Reading an antibody interface on a cupredoxin-like protein

The starting design is an antibody Fv that sits across several strands and adjoining loops of a cupredoxin-like domain-containing protein from Thermoflavimicrobium. All structures and outcomes here are computed predictions, and none has been confirmed by experiment.

Target: MKKWVISLVTMLSLFAFSTSTYADSHHLEMKPGVLELTTGIIAVNQGETLHLIVDYVKGPDFTWKIKGDTGFVVTGKNADANVYLGVPPGNYHLQFSCQSGKCTASGEMSK

Starting design: VH: EVQLVESGGGLVQPGGSLRLSCAASGFTSSDGIYHWVRQAPGKGLEWLGEIDTGNGITDYADSVKGRFTISADTSKNTAYLQMNSLRAEDTAVYYCARGGDYGKEPLMAYWGQGTLVTVSS VL: DIQMTQSPSSLSASVGDRVTITCRASQDISSFLAWYQQKPGKAPKLLIYSASTLQSGVPSRFSGSGSGTDFTLTISSLQPEDFATYYCQQTYSNSFTFGQGTKVEIK

Predicted starting complex, target first:
């Protein structure tokens, strides 16, 4: 009994100390009424790639952008995407925009 | 040698319109992301908007949205800023800026010399 | 919009001095920060991007540091040609806001 309880507490403490403040993937879900969404940061290291999935459902004026602090930029509009991107090492995020406020789309960016 | 040259500035009355041009030369890629930035006399820099000439996607600062339109003619390596319903507070030097090839150089690594727009009665 | 606050608004320094300019973002912008130099009557010139990466052709006396909300431009030994106004810019999201500028005067 004591041995198991101590092990559980130790494992919980280890997980708490091991928790990363950075994510390896981010998700966006845009519904009507939302004009802009932006992910958190994905830090891309040498030799890693980004994977972007966009599921565009409807709405005029839907755009997405991937931006890196390195100056890297890729954009798209009104379409699905499923792409792998070789990018310079750096910090990256994905943004959805919908000027009309009538867009439905979802997406995921991961490394 | 890469170069950006703005033109089309001048004196215009309030409520008037003006179109600025940004002619690019020396870049290895025909497409890029062009930015417009202005600076009122004695003031700081203000980003106005951008165009990705590869797909025509634009974005604007709230301060000019609805009054200013950015476009490009890739056959002429030129970006444009159409300014409508001009106000006295639009008086500034207008710069265009561009990065290099996609993902190889910073967003605003290259700048033109600027063109002055004066909005006055 | 993300506000960028520079300090000081101006400073005077001698040739050879170490100069430090700060920039604060109103939210976390990671390393999406650029520094520019502008001399009177001239266009801005990019010095630093990604908070700390020196642009090609920029002297090594210029350096940048910081991440998140607090950023610093340092000139390790001020030269006569460094008399200019310096701007920070967030490159995180649209409107790509600039700081108000810091004027550096020699003497």

Binder residues carry H: or L: for the heavy or light chain, and target residues have no prefix. Numbering runs sequentially along each chain.

In CDR-H2, H:Glu50 and H:Asp59 form salt bridges with Lys65, H:Asp52 and H:Asn55 hydrogen-bond to Thr75, and H:Ile57 lies across Thr63, Thr75, Gly76 and Lys77. In CDR-L1, L:Phe32 rests against Ile41, Lys67, Gly68, Asp69, Asn91 and His93. Each new design is built on and compared with the best so far, the incumbent.

What happens when H:Gly103Phe, L:Ser30Met and L:Ser50Tyr enter together? The CDR-H3 glycine grazes Gly71, Phe72 and Pro88, L:Ser30 touches Ile41, and L:Ser50 in CDR-L2 hydrogen-bonds to the Asp69 backbone. The design ranks worse. The phenylalanine reaches Trp4, Phe72 and Pro88, the methionine Thr38, and the tyrosine Asp69, Asn91 and His93. But the antibody shifts and loses its Thr75 hydrogen bonds, suggesting that the added bulk displaces CDR-H2.

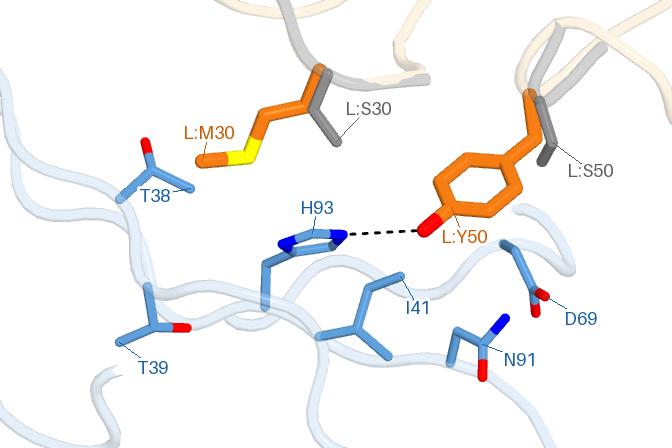
L:Ser50Tyr and L:Ser30Met near Thr38, Ile41, Asp69 and His93, with the old binder overlaid on the new pose, old side chains gray, new ones orange and target residues blue. Here and below, any dashes link polar atoms that lie close in one sampled model; the description keeps to bonds found in a majority of the models.

How does L:Asn94Asp fare, at a CDR-L3 position with no stable target contact? It is predicted to be neutral, and the incumbent stays. The aspartate forms a salt bridge with Lys65 but also sits near Glu36, so attraction and repulsion may cancel.

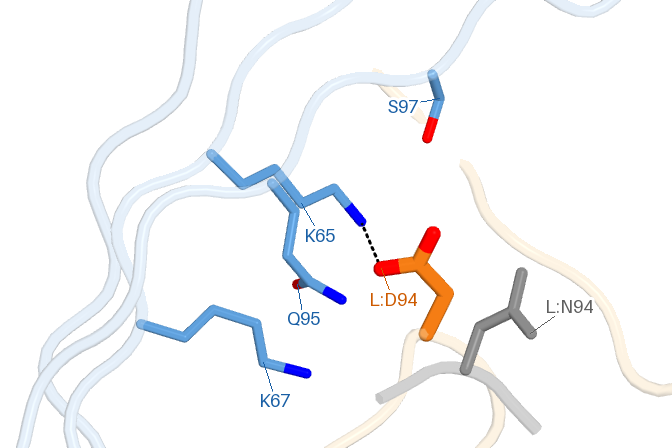
L:Asn94Asp beside Lys65, Lys67, Gln95 and Ser97.

What about H:Ile57Tyr, H:Glu105Leu and L:Ser31Glu? The isoleucine covers the Thr75 strand, H:Glu105 brushes Thr70 and Gly71, and L:Ser31 skims Asp69 and Asn91. Predicted affinity decreases sharply, and the complex has no reliable placement. Crowding by tyrosine or repulsion between the new glutamate and Asp69 could contribute, but neither is isolated.

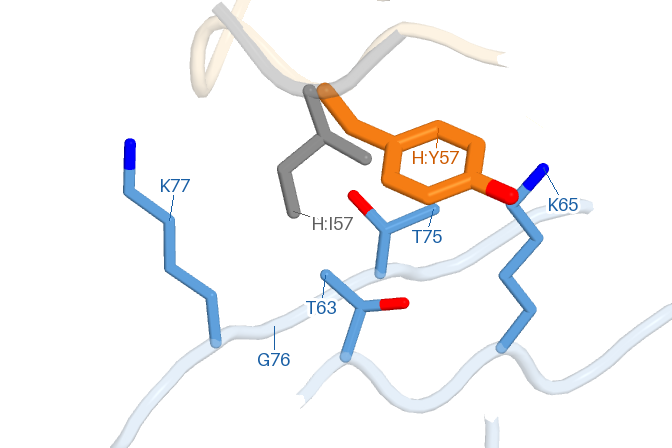
H:Ile57Tyr, overlaid on the earlier pose, by Thr63, Thr75, Gly76 and Lys77.

What follows from L:Phe96Ser, which replaces a CDR-L3 ring lying against Lys67? The design ranks far better and becomes the incumbent. The serine makes no lasting target contact, but the L:Ser93 backbone now hydrogen-bonds to Lys67, L:Asn94 bonds to Ser97, and H:Leu107 meets Gly71. Removing the ring probably lets the neighboring residues settle against the target.

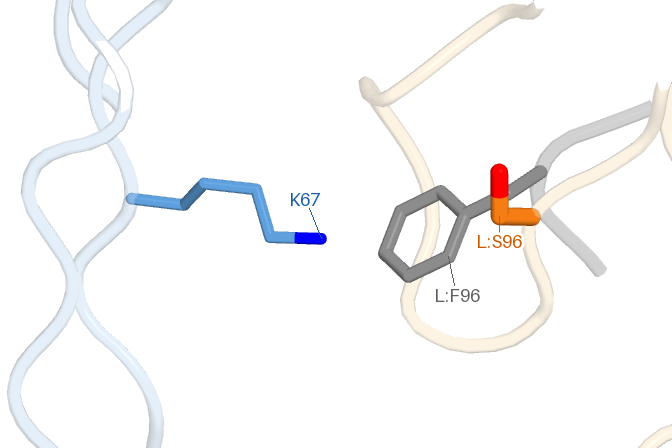
L:Phe96Ser near Lys67.

How does L:Asn94Asp do in this background, where the asparagine hydrogen-bonds to Lys65 and Ser97? It comes out behind in the prediction. The Lys65 salt bridge forms, but the Ser97 bond goes, and H:Ile57 leaves Thr75. The substitution that was neutral earlier now seems to cost something because the asparagine has partners to lose.

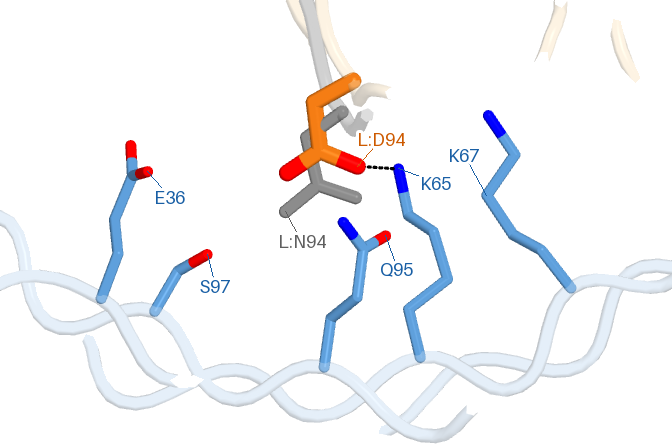
L:Asn94Asp among Glu36, Lys65, Gln95 and Ser97.

What of H:Tyr102Trp, H:Glu105Gln and L:Ser50Pro? The tyrosine lightly touches Phe72 and Val73, the glutamate is at the edge of Thr70 and Gly71, and the serine bonds to the Asp69 backbone. The design is predicted to bind much more weakly, with its position on the target uncertain. Proline cannot donate the serine's hydrogen bond, though either heavy-chain change could also matter.

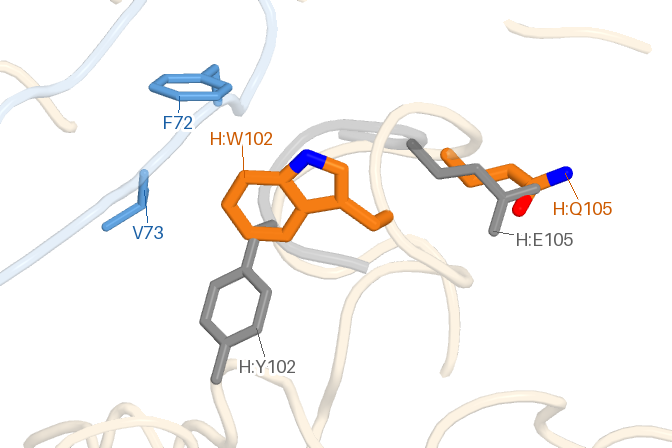
H:Tyr102Trp and H:Glu105Gln, overlaid on the earlier pose, near Phe72 and Val73.

What does L:Tyr49Lys do, where a framework tyrosine leans on Thr70? It is predicted to be deleterious. The lysine hardly reaches Thr70 and finds no salt bridge with nearby Asp69. A flexible chain appears a poor replacement for the flat ring.

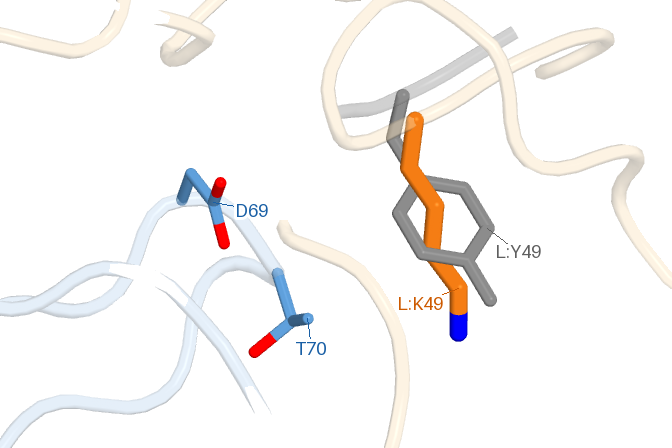
L:Tyr49Lys beside Asp69 and Thr70.

What is the effect of L:Phe32Val, at the ring spanning Ile41, Lys67 through Asp69, Asn91 and His93? The design ranks far worse, and the prediction settles on no clear arrangement. Valine is hydrophobic too, but is probably too short to cover this broad patch.

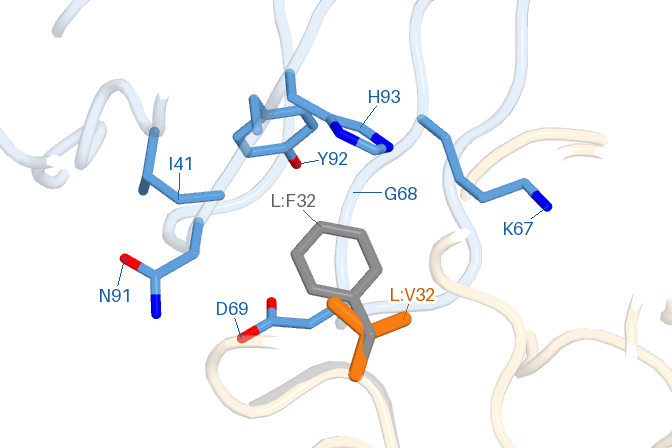
L:Phe32Val, overlaid on the earlier pose, facing Ile41, Lys67, Asp69, Asn91 and His93.

How do H:Ile57Tyr, L:Ser31Glu and L:Asn94Asp behave together? The original residues contact the Thr75 strand, Asp69, and Lys65 with Ser97, respectively. The design falls far behind in the prediction and cannot be placed dependably. The aspartate alone cost less, which casts suspicion on the other substitutions without separating them.

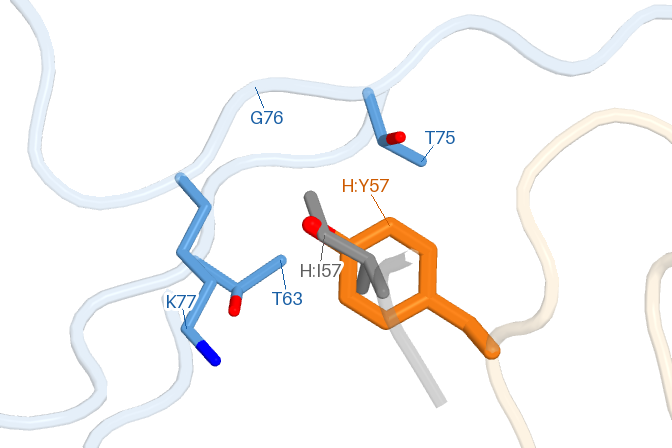
H:Ile57Tyr with Thr63, Thr75, Gly76 and Lys77.

Where does L:Ser93Thr lead, given that the serine bonds to Lys67 through its backbone? Predicted affinity decreases. Threonine keeps that bond, so the contacts do not explain the loss.

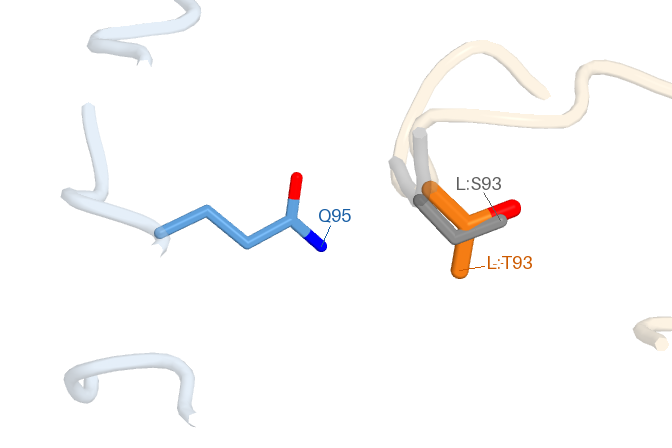
L:Ser93Thr near Gln95.

What comes of H:Ile57Leu, L:Asp28Thr and L:Ser30Gly? The isoleucine spans Thr63 and Thr75 through Lys77, the aspartate has no regular partner, and the serine touches Ile41. The combination is predicted to be strongly deleterious. Leucine retains only Thr75, threonine stays unengaged, and glycine scarcely meets Ile41. H:Ile33 also loses Val73, and H:Asn55 its bond to Lys77. Thinner packing on both chains may be responsible.

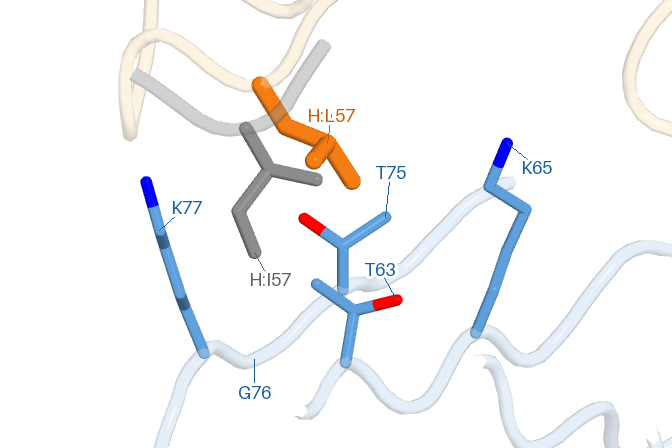
H:Ile57Leu by Thr63, Lys65, Thr75 and Lys77.

How about L:Ser50Ile alone, at the serine bonded to the Asp69 backbone? The design is predicted to bind far more weakly. Isoleucine contacts Asp69 and Thr70 but cannot supply the hydrogen bond, while L:Phe32 loses His93 and L:Tyr49 loses Thr70. Together with the tyrosine and proline designs, this suggests a site suited to a small hydrogen-bond donor.

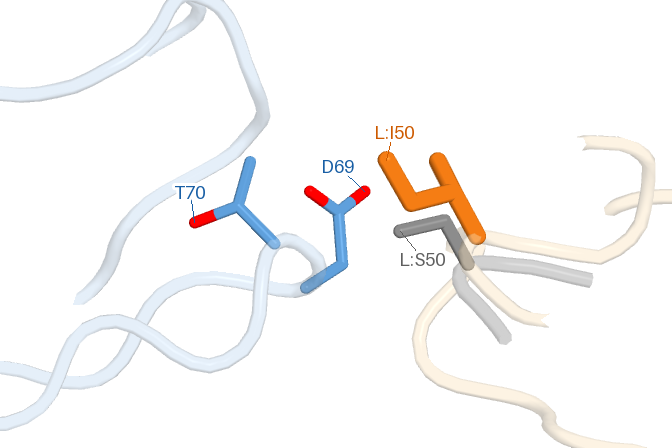
L:Ser50Ile beside Asp69 and Thr70.

What results from H:Ile57Thr, L:Ser31Arg and L:Tyr92Ser? The isoleucine lies on the Thr75 strand, the serine touches Asp69, and the CDR-L3 tyrosine rests on Thr38 and His93, bonding to the latter through its backbone. The design ranks much worse and has no trustworthy docking geometry. Shrinking the isoleucine and tyrosine may remove too much packing, whatever arginine might offer Asp69.

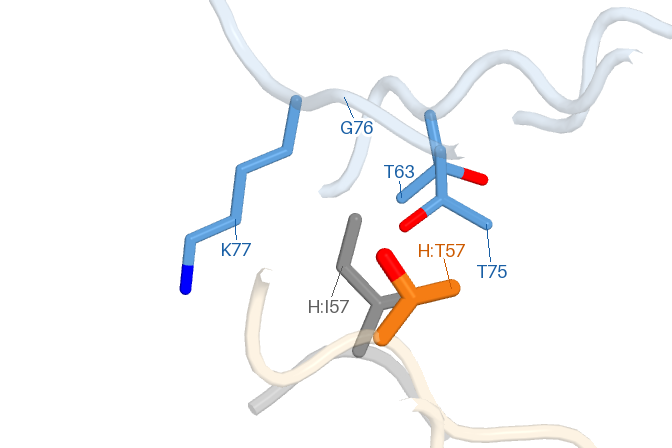
H:Ile57Thr, overlaid on the earlier pose, near Thr63, Thr75 and Lys77.

What happens with H:Glu105Leu, L:Phe32Lys and L:Asn94Met? The glutamate grazes Thr70 and Gly71, the phenylalanine covers the patch around Gly68, and the asparagine bonds to Lys65 and Ser97. Predicted affinity decreases greatly, and the binding mode is unresolved. Losing the ring may be enough, as with valine, though methionine also forfeits the asparagine's polar group.

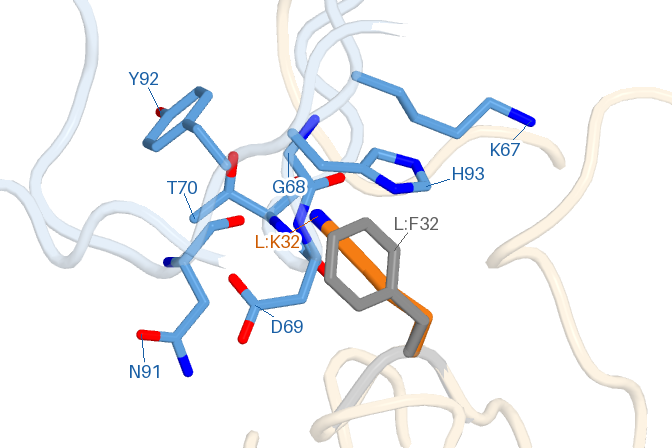
L:Phe32Lys, overlaid on the earlier pose, by Lys67, Asp69, Asn91 and His93.

How does H:Leu107His fare, where the CDR-H3 leucine sits against Gly71? It is predicted to bind more weakly. Histidine only brushes Thr70 and Gly71, so the nonpolar leucine seems the better fit against this glycine.

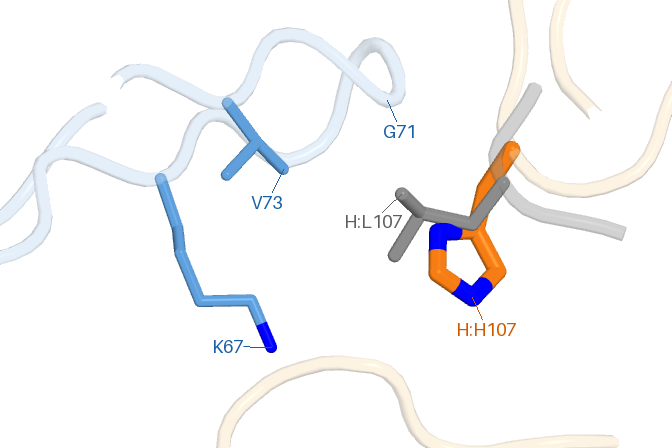
H:Leu107His near Lys67, Gly71 and Val73.

What does L:Tyr92Phe change, at the ring touching Thr38 and His93? The design ranks about level, leaving the incumbent in place. The Thr38 contact goes, but the packing and backbone bond with His93 remain, so the hydroxyl looks dispensable.

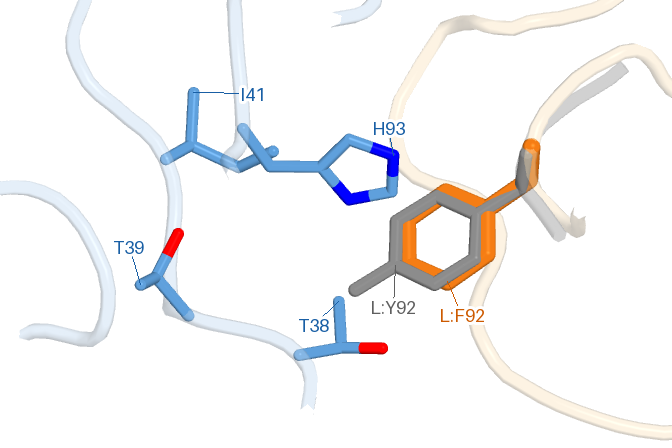
L:Tyr92Phe beside Thr38, Ile41 and His93.

What if L:Tyr92Phe is joined by H:Asp52Asn and H:Pro106Phe? Besides the tyrosine's contacts, the aspartate hydrogen-bonds to Thr75, and the CDR-H3 proline just reaches Thr70 and Gly71. The design comes out ahead in the prediction and becomes the incumbent. L:Phe92 keeps His93, while H:Asn52 only skims Thr75. H:Phe106 lies over Lys67, Gly68 and Gly71 through Val73. Backbone-to-backbone hydrogen bonds join H:Glu105 and H:Phe106 to Gly71, and H:Gly103 to Phe72, although H:Ile33 loses Val73 and L:Phe32 loses Ile41. Replacing proline frees a backbone amide and adds a ring, which plausibly helps CDR-H3 pair with the strand, but no design isolates that substitution.

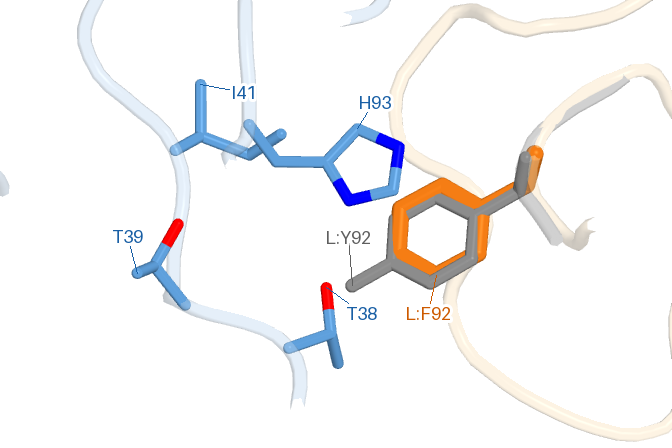
L:Tyr92Phe with Thr38, Thr39, Ile41 and His93.

This is the best design overall, carrying L:Phe96Ser, H:Asp52Asn, H:Pro106Phe and L:Tyr92Phe. It ranks far better than the start, and its interface is predicted with confidence.

Final design: VH: EVQLVESGGGLVQPGGSLRLSCAASGFTSSDGIYHWVRQAPGKGLEWLGEINTGNGITDYADSVKGRFTISADTSKNTAYLQMNSLRAEDTAVYYCARGGDYGKEFLMAYWGQGTLVTVSS VL: DIQMTQSPSSLSASVGDRVTITCRASQDISSFLAWYQQKPGKAPKLLIYSASTLQSGVPSRFSGSGSGTDFTLTISSLQPEDFATYYCQQTFSNSSTFGQGTKVEIK

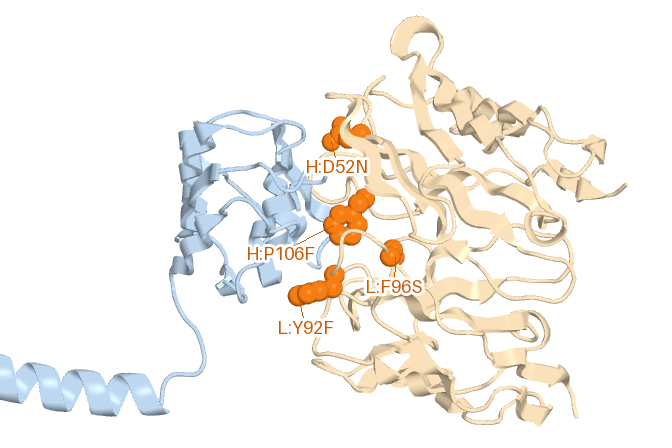
The final complex, with the target pale blue, the binder pale orange and side chains that differ from the start as orange spheres.

For this target, the predictions favor aromatic rings at L:32 over the Gly68 patch and L:49 against Thr70, a small hydrogen-bond donor at L:50, and leucine at H:107. In CDR-L3 they favor serine at L:93, a neutral amide at L:94 and a small residue at L:96, with either tyrosine or phenylalanine at L:92. The best design also keeps acidic H:50 and H:59 at Lys65 and isoleucine at H:57, and pairs the CDR-H3 backbone with Gly71 and Phe72 alongside phenylalanine at H:106, though these features were not tested singly. The predictions discourage bulk at L:50 or L:96, shrinking L:32, and trading established hydrogen bonds or packing for a charge.